Designing a minibinder against a Dyadobacter DUF4385 protein

The starting design is a 68-residue helical minibinder that lies across a DUF4385 domain-containing protein from Dyadobacter.

Target: MSSSLKKRMADKPSYLDFNNQAYEWKPDIDYKKQPELYRVGKGEQGVLICEPYKSEIGTHWRFKTKAIAEESSNKISELFLAYMDQHDFVGADMARKYLQMGFTRARRYANYKGGKKYDKDNDYALLKKGSGQQEKAEAAAVFYSKWKQAESNIEYAQMKKDWKARLG

Starting binder: QSFFEVDFDEMERLLREALASGEITEEEFEKALAFAQELFESDDGSAIFSSPLTPEERAMLQFMYRLV

Here is the predicted structure of the unmutated complex.
Amino acid sequence: MSSSLKKRMADKPSYLDFNNQAYEWKPDIDYKKQPELYRVGKGEQGVLICEPYKSEIGTHWRFKTKAIAEESSNKISELFLAYMDQHDFVGADMARKYLQMGFTRARRYANYKGGKKYDKDNDYALLKKGSGQQEKAEAAAVFYSKWKQAESNIEYAQMKKDWKARLG
Amino acid sequence: QSFFEVDFDEMERLLREALASGEITEEEFEKALAFAQELFESDDGSAIFSSPLTPEERAMLQFMYRLV
Repeated sequence: MSSSLKKRMADKPSYLDFNNQAYEWKPDIDYKKQPELYRVGKGEQGVLICEPYKSEIGTHWRFKTKAIAEESSNKISELFLAYMDQHDFVGADMARKYLQMGFTRARRYANYKGGKKYDKDNDYALLKKGSGQQEKAEAAAVFYSKWKQAESNIEYAQMKKDWKARLG
Repeated sequence: QSFFEVDFDEMERLLREALASGEITEEEFEKALAFAQELFESDDGSAIFSSPLTPEERAMLQFMYRLV
């Protein structure tokens, strides 16, 4: 390895030296080609890493207003059903995770002003609920409905159970 | 606690603890903090959610998940 290349590798941040070999989500995997590497139970990081599904779904993920959340959740629900029709469990589960994340993110903004749960100027004390935006509560409800509808899909639920038992 | 239920101020606190313990350098802290701010505080439509992460962004994300 040339000294110039070694120097550039030595300059990368130390969190890149973090034990990525033990990290469940691998970089540069095409999960459509290697779906067996997908894990249901370790899921929140996957919504940001698991390609190509992250990019296919994430481009539609929006929650700023009720109207935006309705359009977003409808698009993501359509993707969920399309993945199910293709027997693509990983895509379906990723779409379900994005619906859940839409709920949890919008719910936090509904509960806390500016989405801030803790007051850093007061030793990170928990802020009072109800300080947030009411329209975010409506956006959260829209995502909640679609999230639960996806989870109640009988074929999806069976595939998820089988996947978790076989692969995790 | 769910990673996406954490707000930016809590993540900043965790990153400052990692800086103080020597786990990350000041340059690494500044980059991770900027990434965390976009991740947790973007108002909607951030490229973090719609485009592939760079290798460094993935590493920062993995690290932050471990802190939570």

The binder's N-terminal loop meets target E44 and M101, while its acidic D9 and E12 pair with target lysines. Binder F49 in helix 3 rests against target L48, W61 and M101, and helix 4 runs past target Y15, F18 and Y23. All structures and binding outcomes here are computed, not measured. Each design mutates the parent, the best binder so far.

1. A32I+L39Q+F49L ranks lower than the starting design, which remains the parent. In helix 2, I32 gains packing on target Y15, but Q39 loses the backbone hydrogen bond to target R105. L49 keeps the phenylalanine's partners and adds target Y98, although a leucine may fill this largely aromatic pocket less well.

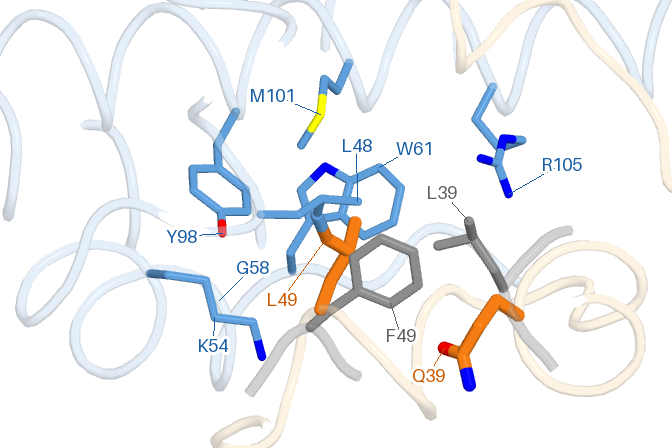
F49L and L39Q near target L48, W61, M101 and R105, with old side chains gray, new ones orange and target residues blue. Dashes in these pictures mark polar contacts in a single prediction; only those that persist from model to model count as bonds in the text.

2. D7E+P52N+Y65K underperforms in silico and is dropped. E7 still bonds to the backbone of the target's K117 loop, and K65 still touches target Q45. N52, in the loop after helix 3, loses the proline's packing on target E51. Giving up a rigid proline or an aromatic ring could be the cost.

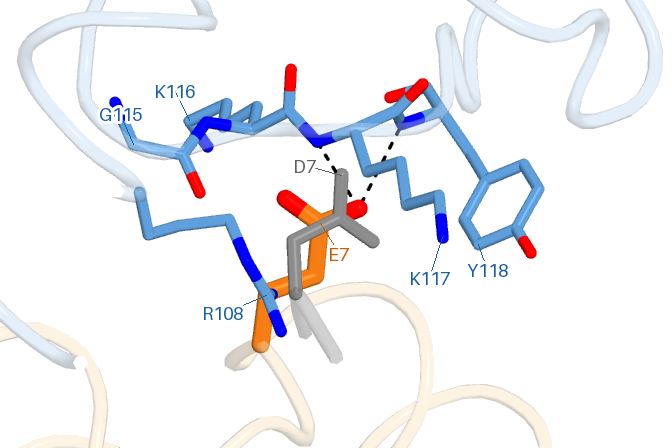
D7E beside target K116, K117 and Y118.

3. E5Q+F40R+I48H brings a large predicted loss and is discarded. The model cannot place this binder reliably, so I can only reason from the parent. There, F40 in helix 2 lies near target R105 and R108, which could repel an arginine, as could the loss of the nearby E5 charge. I48 bonds to target K54 through its backbone.

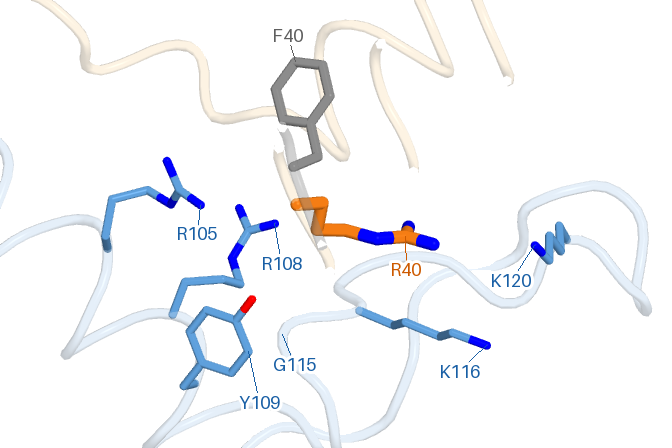
F40R near target R105, R108 and Y109.

4. E57Q+Y65F, both in helix 4, ranks level with the parent, which stays. Position 57 has no lasting target contact either way. F65 packs on target Q45 as the tyrosine does, suggesting that the hydroxyl is dispensable in this pose.

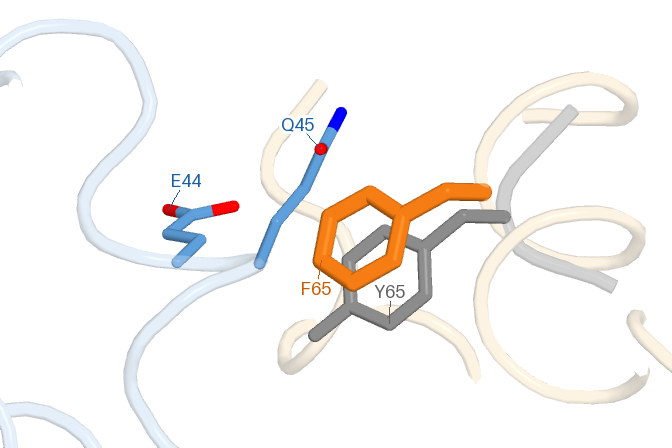
Y65F beside target E44 and Q45.

5. R13L+L39W+F49T leaves the modelled interaction about as strong and is not kept. L13 in helix 1 loses target Y124. The small T49 gives up target L48 and M101 but hydrogen-bonds to target G58 and T59, while W39 reaches L48, W61 and M101 on the target. It looks as though one large ring substitutes for another.

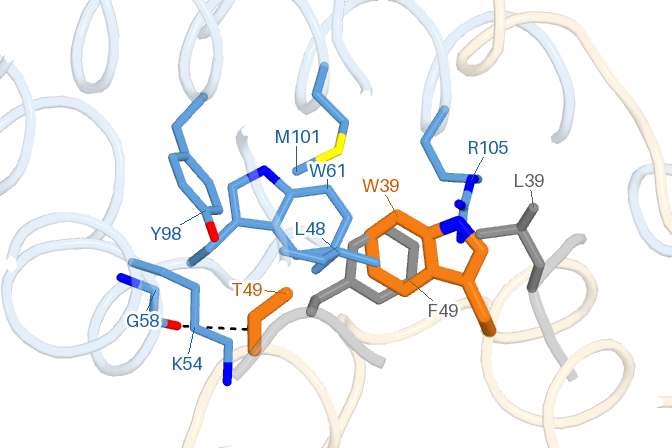
F49T and L39W around target L48, W61 and M101.

6. V6I+E56Q makes no appreciable difference to the ranking, so the parent stands. I6 in the N-terminal loop gains a backbone hydrogen bond to target R108. Q56 in helix 4 loses the glutamate's packing on target P13 and its bond to target Y15. These may cancel, or both may matter little.

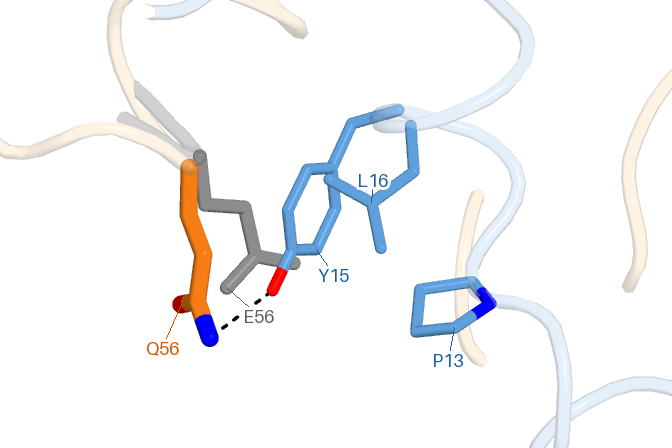
E56Q beside target P13 and Y15.

7. F4M+R58K ranks higher and becomes the parent. In the N-terminal loop, M4 keeps target M101 but releases target E44, V47 and L48. In helix 4, K58 still packs on target P27 and adds a hydrogen bond to its backbone, a natural partner for an amino group. That bond may help, but I cannot separate the mutations.

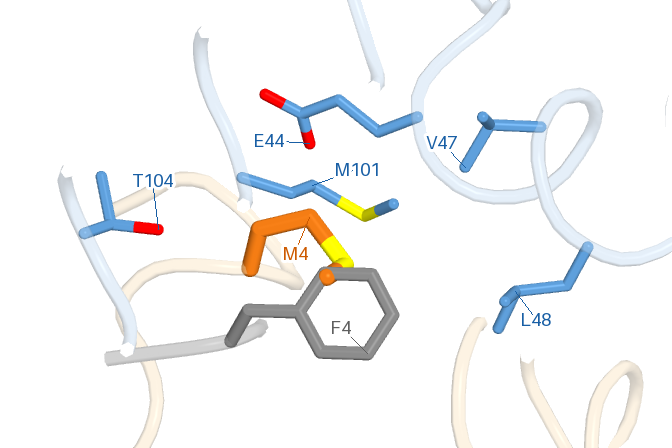
F4M among target E44, V47, L48 and M101.

8. With E23Q+G45P+S51R, the modelled interaction gets stronger, and all three loop mutations carry forward. Q23 makes a backbone hydrogen bond to target S14. P45 packs on target F63, which the glycine does not, and may stiffen the approach to helix 3. R51 simply retains the serine's backbone bond to target K54.

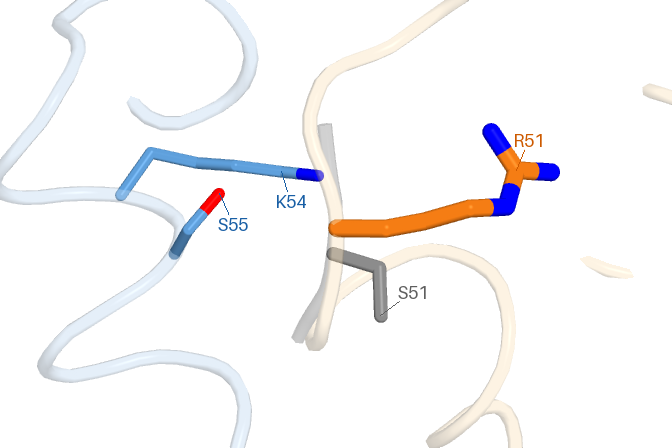
S51R beside target K54 and S55.

9. I48A+Q62N is predicted to destabilize the complex and is set aside. A48 keeps the backbone bond to target K54, and position 62 in helix 4 only grazes the target with either amide. Farther off, binder E28 loses contacts with target P13 and S14. The isoleucine may support the binder's own fold, but the local contacts do not explain the loss.

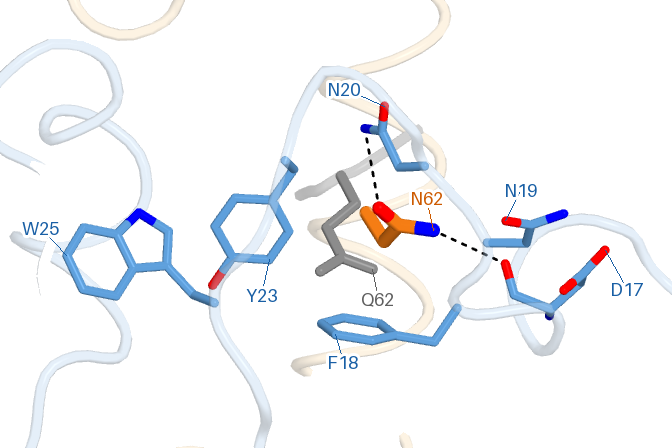
Q62N near target N19, N20, Y23 and W25.

10. D43N+A59G performs on a par with the parent and is not adopted. Neutral N43 loses the salt bridge to target K136 and contacts with target K64 and Y109, while G59 in helix 4 loses packing on target Y15 and L16. Binder D44, next along the loop from N43, gains contacts with target R62, F63 and K64, perhaps compensating.

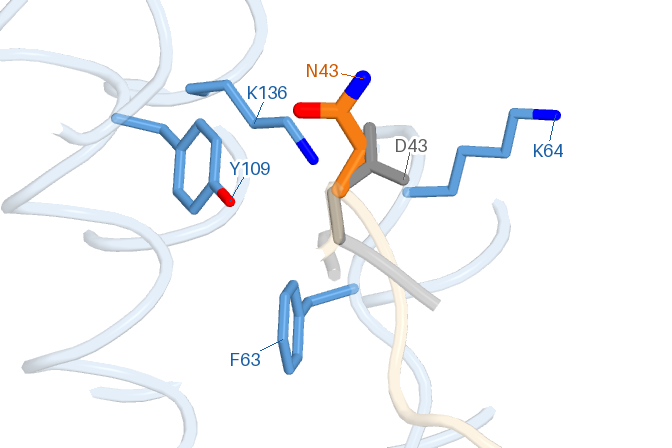
D43N among target K64, Y109 and K136.

11. L39V+I48D+E56F ranks far lower, leaving the parent in place. No dependable pose emerges. In the parent, L39 packs on target L48, I48 bonds to target K54, and E56 bonds to target Y15. Shortening the leucine or replacing a hydrophobic residue in helix 3 with a charge could each be disruptive.

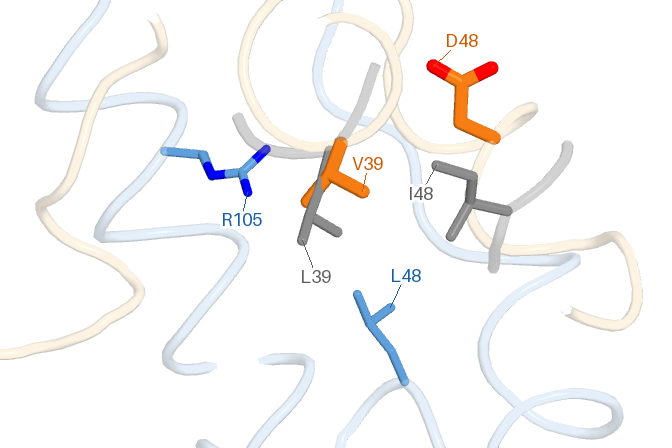
L39V and I48D near target L48 and R105.

12. E5D+A59R+Q62N gives a predicted gain and becomes the parent. The pose shifts, and R59 leaves target Y15 and L16. D5 now packs on target T104 and forms a salt bridge with target K117. N62 packs on target E24 and W25, its amide bonding to the W25 backbone. The same asparagine makes neither contact in design 9, so its fit seems to depend on the accompanying mutations.

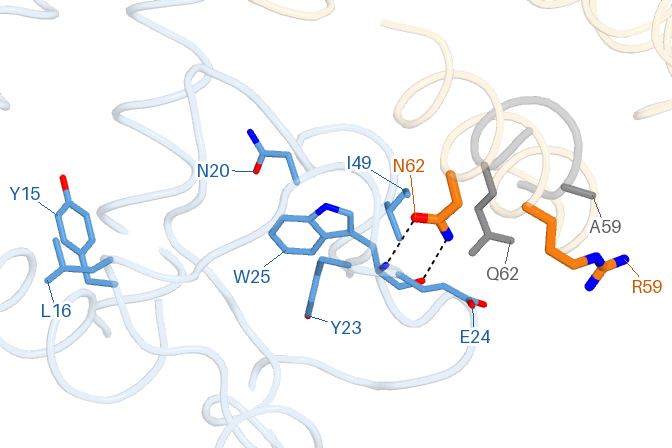
Q62N and A59R near target Y15, L16, E24 and W25.

13. V6L+R13F+P55I outperforms the parent in silico and replaces it. F13 trades the arginine's contact with target Y124 for M1, K6 and M9 at the target's N-terminus, where methionines suit a nonpolar ring. I55 in helix 4 packs on target P27 and D28, which the proline only brushes. L6 adds a backbone bond to target R105. Any of these could contribute.

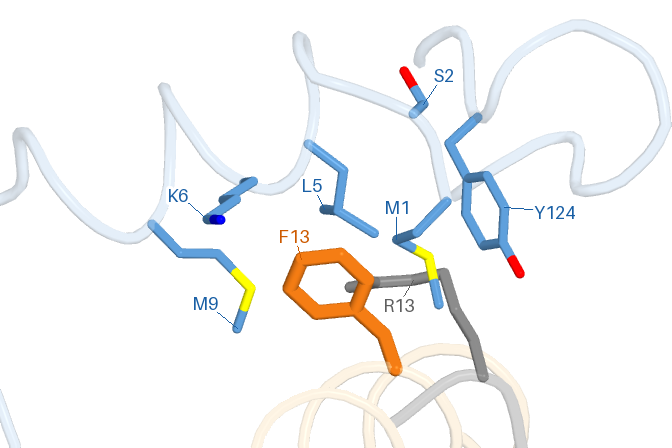
R13F with target M1, K6, M9 and Y124.

14. With L61I+N62E+V68M, the modelled interaction gets weaker, and the parent is retained. I61 keeps target L48 and I49, and the terminal M68 finds target L16. E62, however, loses the packing on target E24 and W25 and the bond to the latter's backbone. A carboxylate cannot donate that hydrogen bond and may be repelled by target E24.

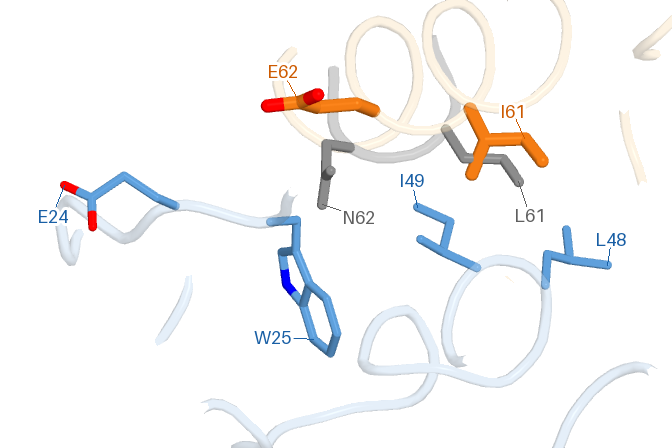
N62E and L61I beside target E24, W25, L48 and I49.

15. S42I+F49H+Y65Q underperforms badly in silico and is discarded. The pose shifts, and I42 packs on target Y109 in place of a backbone bond. H49 hydrogen-bonds to target Y98 but loses target L48, M101, K54 and T59. Q65 loses target W25 and G46. Polar replacements for both rings probably sacrifice too much packing, with no W39 to fill in this time.

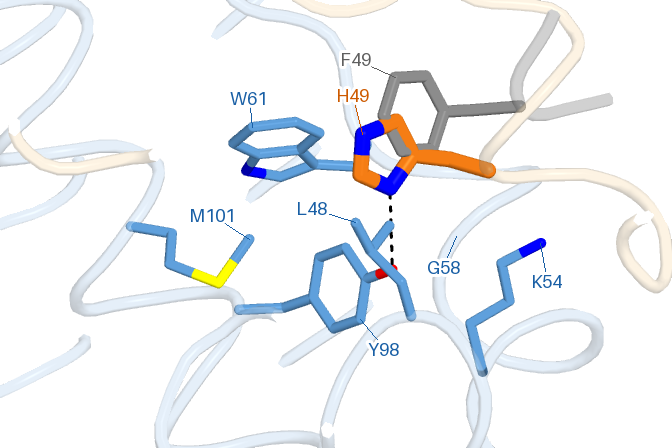
F49H among target L48, W61, Y98 and M101.

16. L6A+E10Q+N62F produces a steep predicted loss and is dropped. A6 loses the backbone bond to target R105, and Q10 in helix 1 loses the salt bridge to target R108. F62 packs on target Y23, W25 and I49 but cannot supply the amide's hydrogen bond. Binder M4, D5 and F13 also shed contacts, suggesting that the N-terminal region loosens.

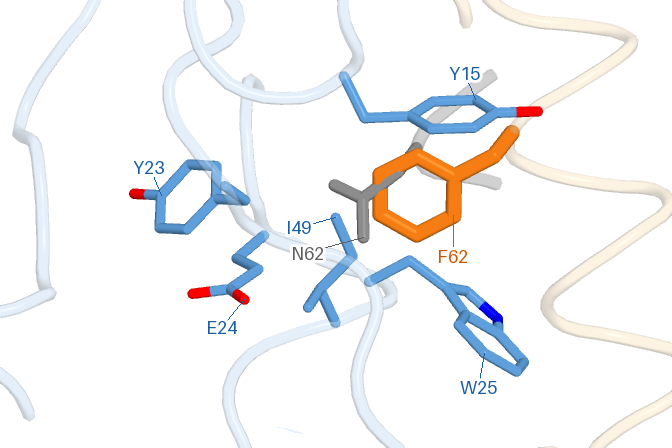
N62F among target Y23, W25 and I49.

17. E10D+F13I+R66A ranks lower and is not kept. The shorter D10 switches its salt bridge from target R108 to K117. I13 loses the patch at target M1, K6 and M9, perhaps lacking the ring's reach. A66 in helix 4 keeps target F18 and exchanges target N20 for Y23.

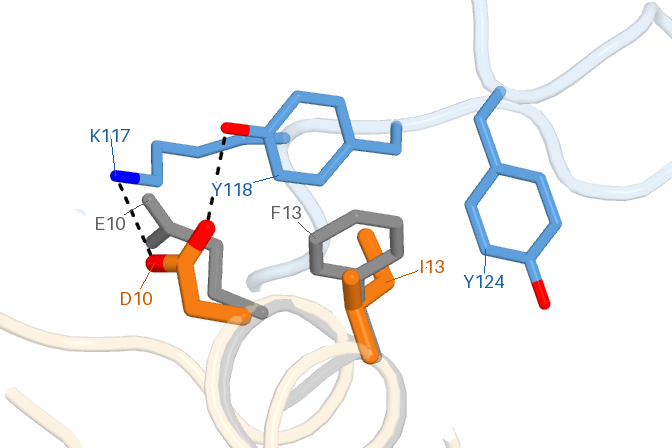
E10D and F13I near target K117, Y118 and Y124, with the old binder laid onto the new pose.

Design 13 is the best overall, combining the mutations of designs 7, 8, 12 and 13. It ranks far higher than the start, and its predicted interface is confident.

Final binder: QSFMDLDFDEMEFLLREALASGQITEEEFEKALAFAQELFESDDPSAIFSRPLTIEEKRMLNFMYRLV

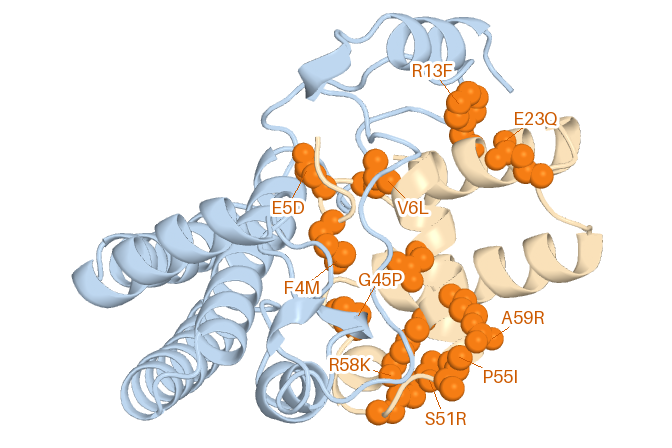
The final complex, with the target pale blue, the binder pale orange and side chains that differ from the start as orange spheres.

Because the mutations come in groups, the preferences at single positions are inferences. The predictions favor a large hydrophobic group against target L48, W61, Y98 and M101, supplied by binder F49 with L39 and M4 alongside. They also favor an aromatic ring at binder position 13 for the target's N-terminal methionines. Acidic binder residues complement the basic surface: D5, D7 and E10 meet target R108, E12 meets target K120, and D44 meets target R62. In the next loop segment, binder P45 rests on target F63.

Along helix 4, the favored arrangement has binder I55 and K58 on target P27, a short amide at 62 bonding to the backbone of target W25, and an aromatic residue at 65 against target Q45. The predictions argue against replacing binder I48, since every design that does so ranks lower. They also disfavor a basic residue at 40, an acidic or bulky one at 62, a polar nonaromatic one at 65, and removing the hydrophobic ring at 49 unless another side chain covers its pocket.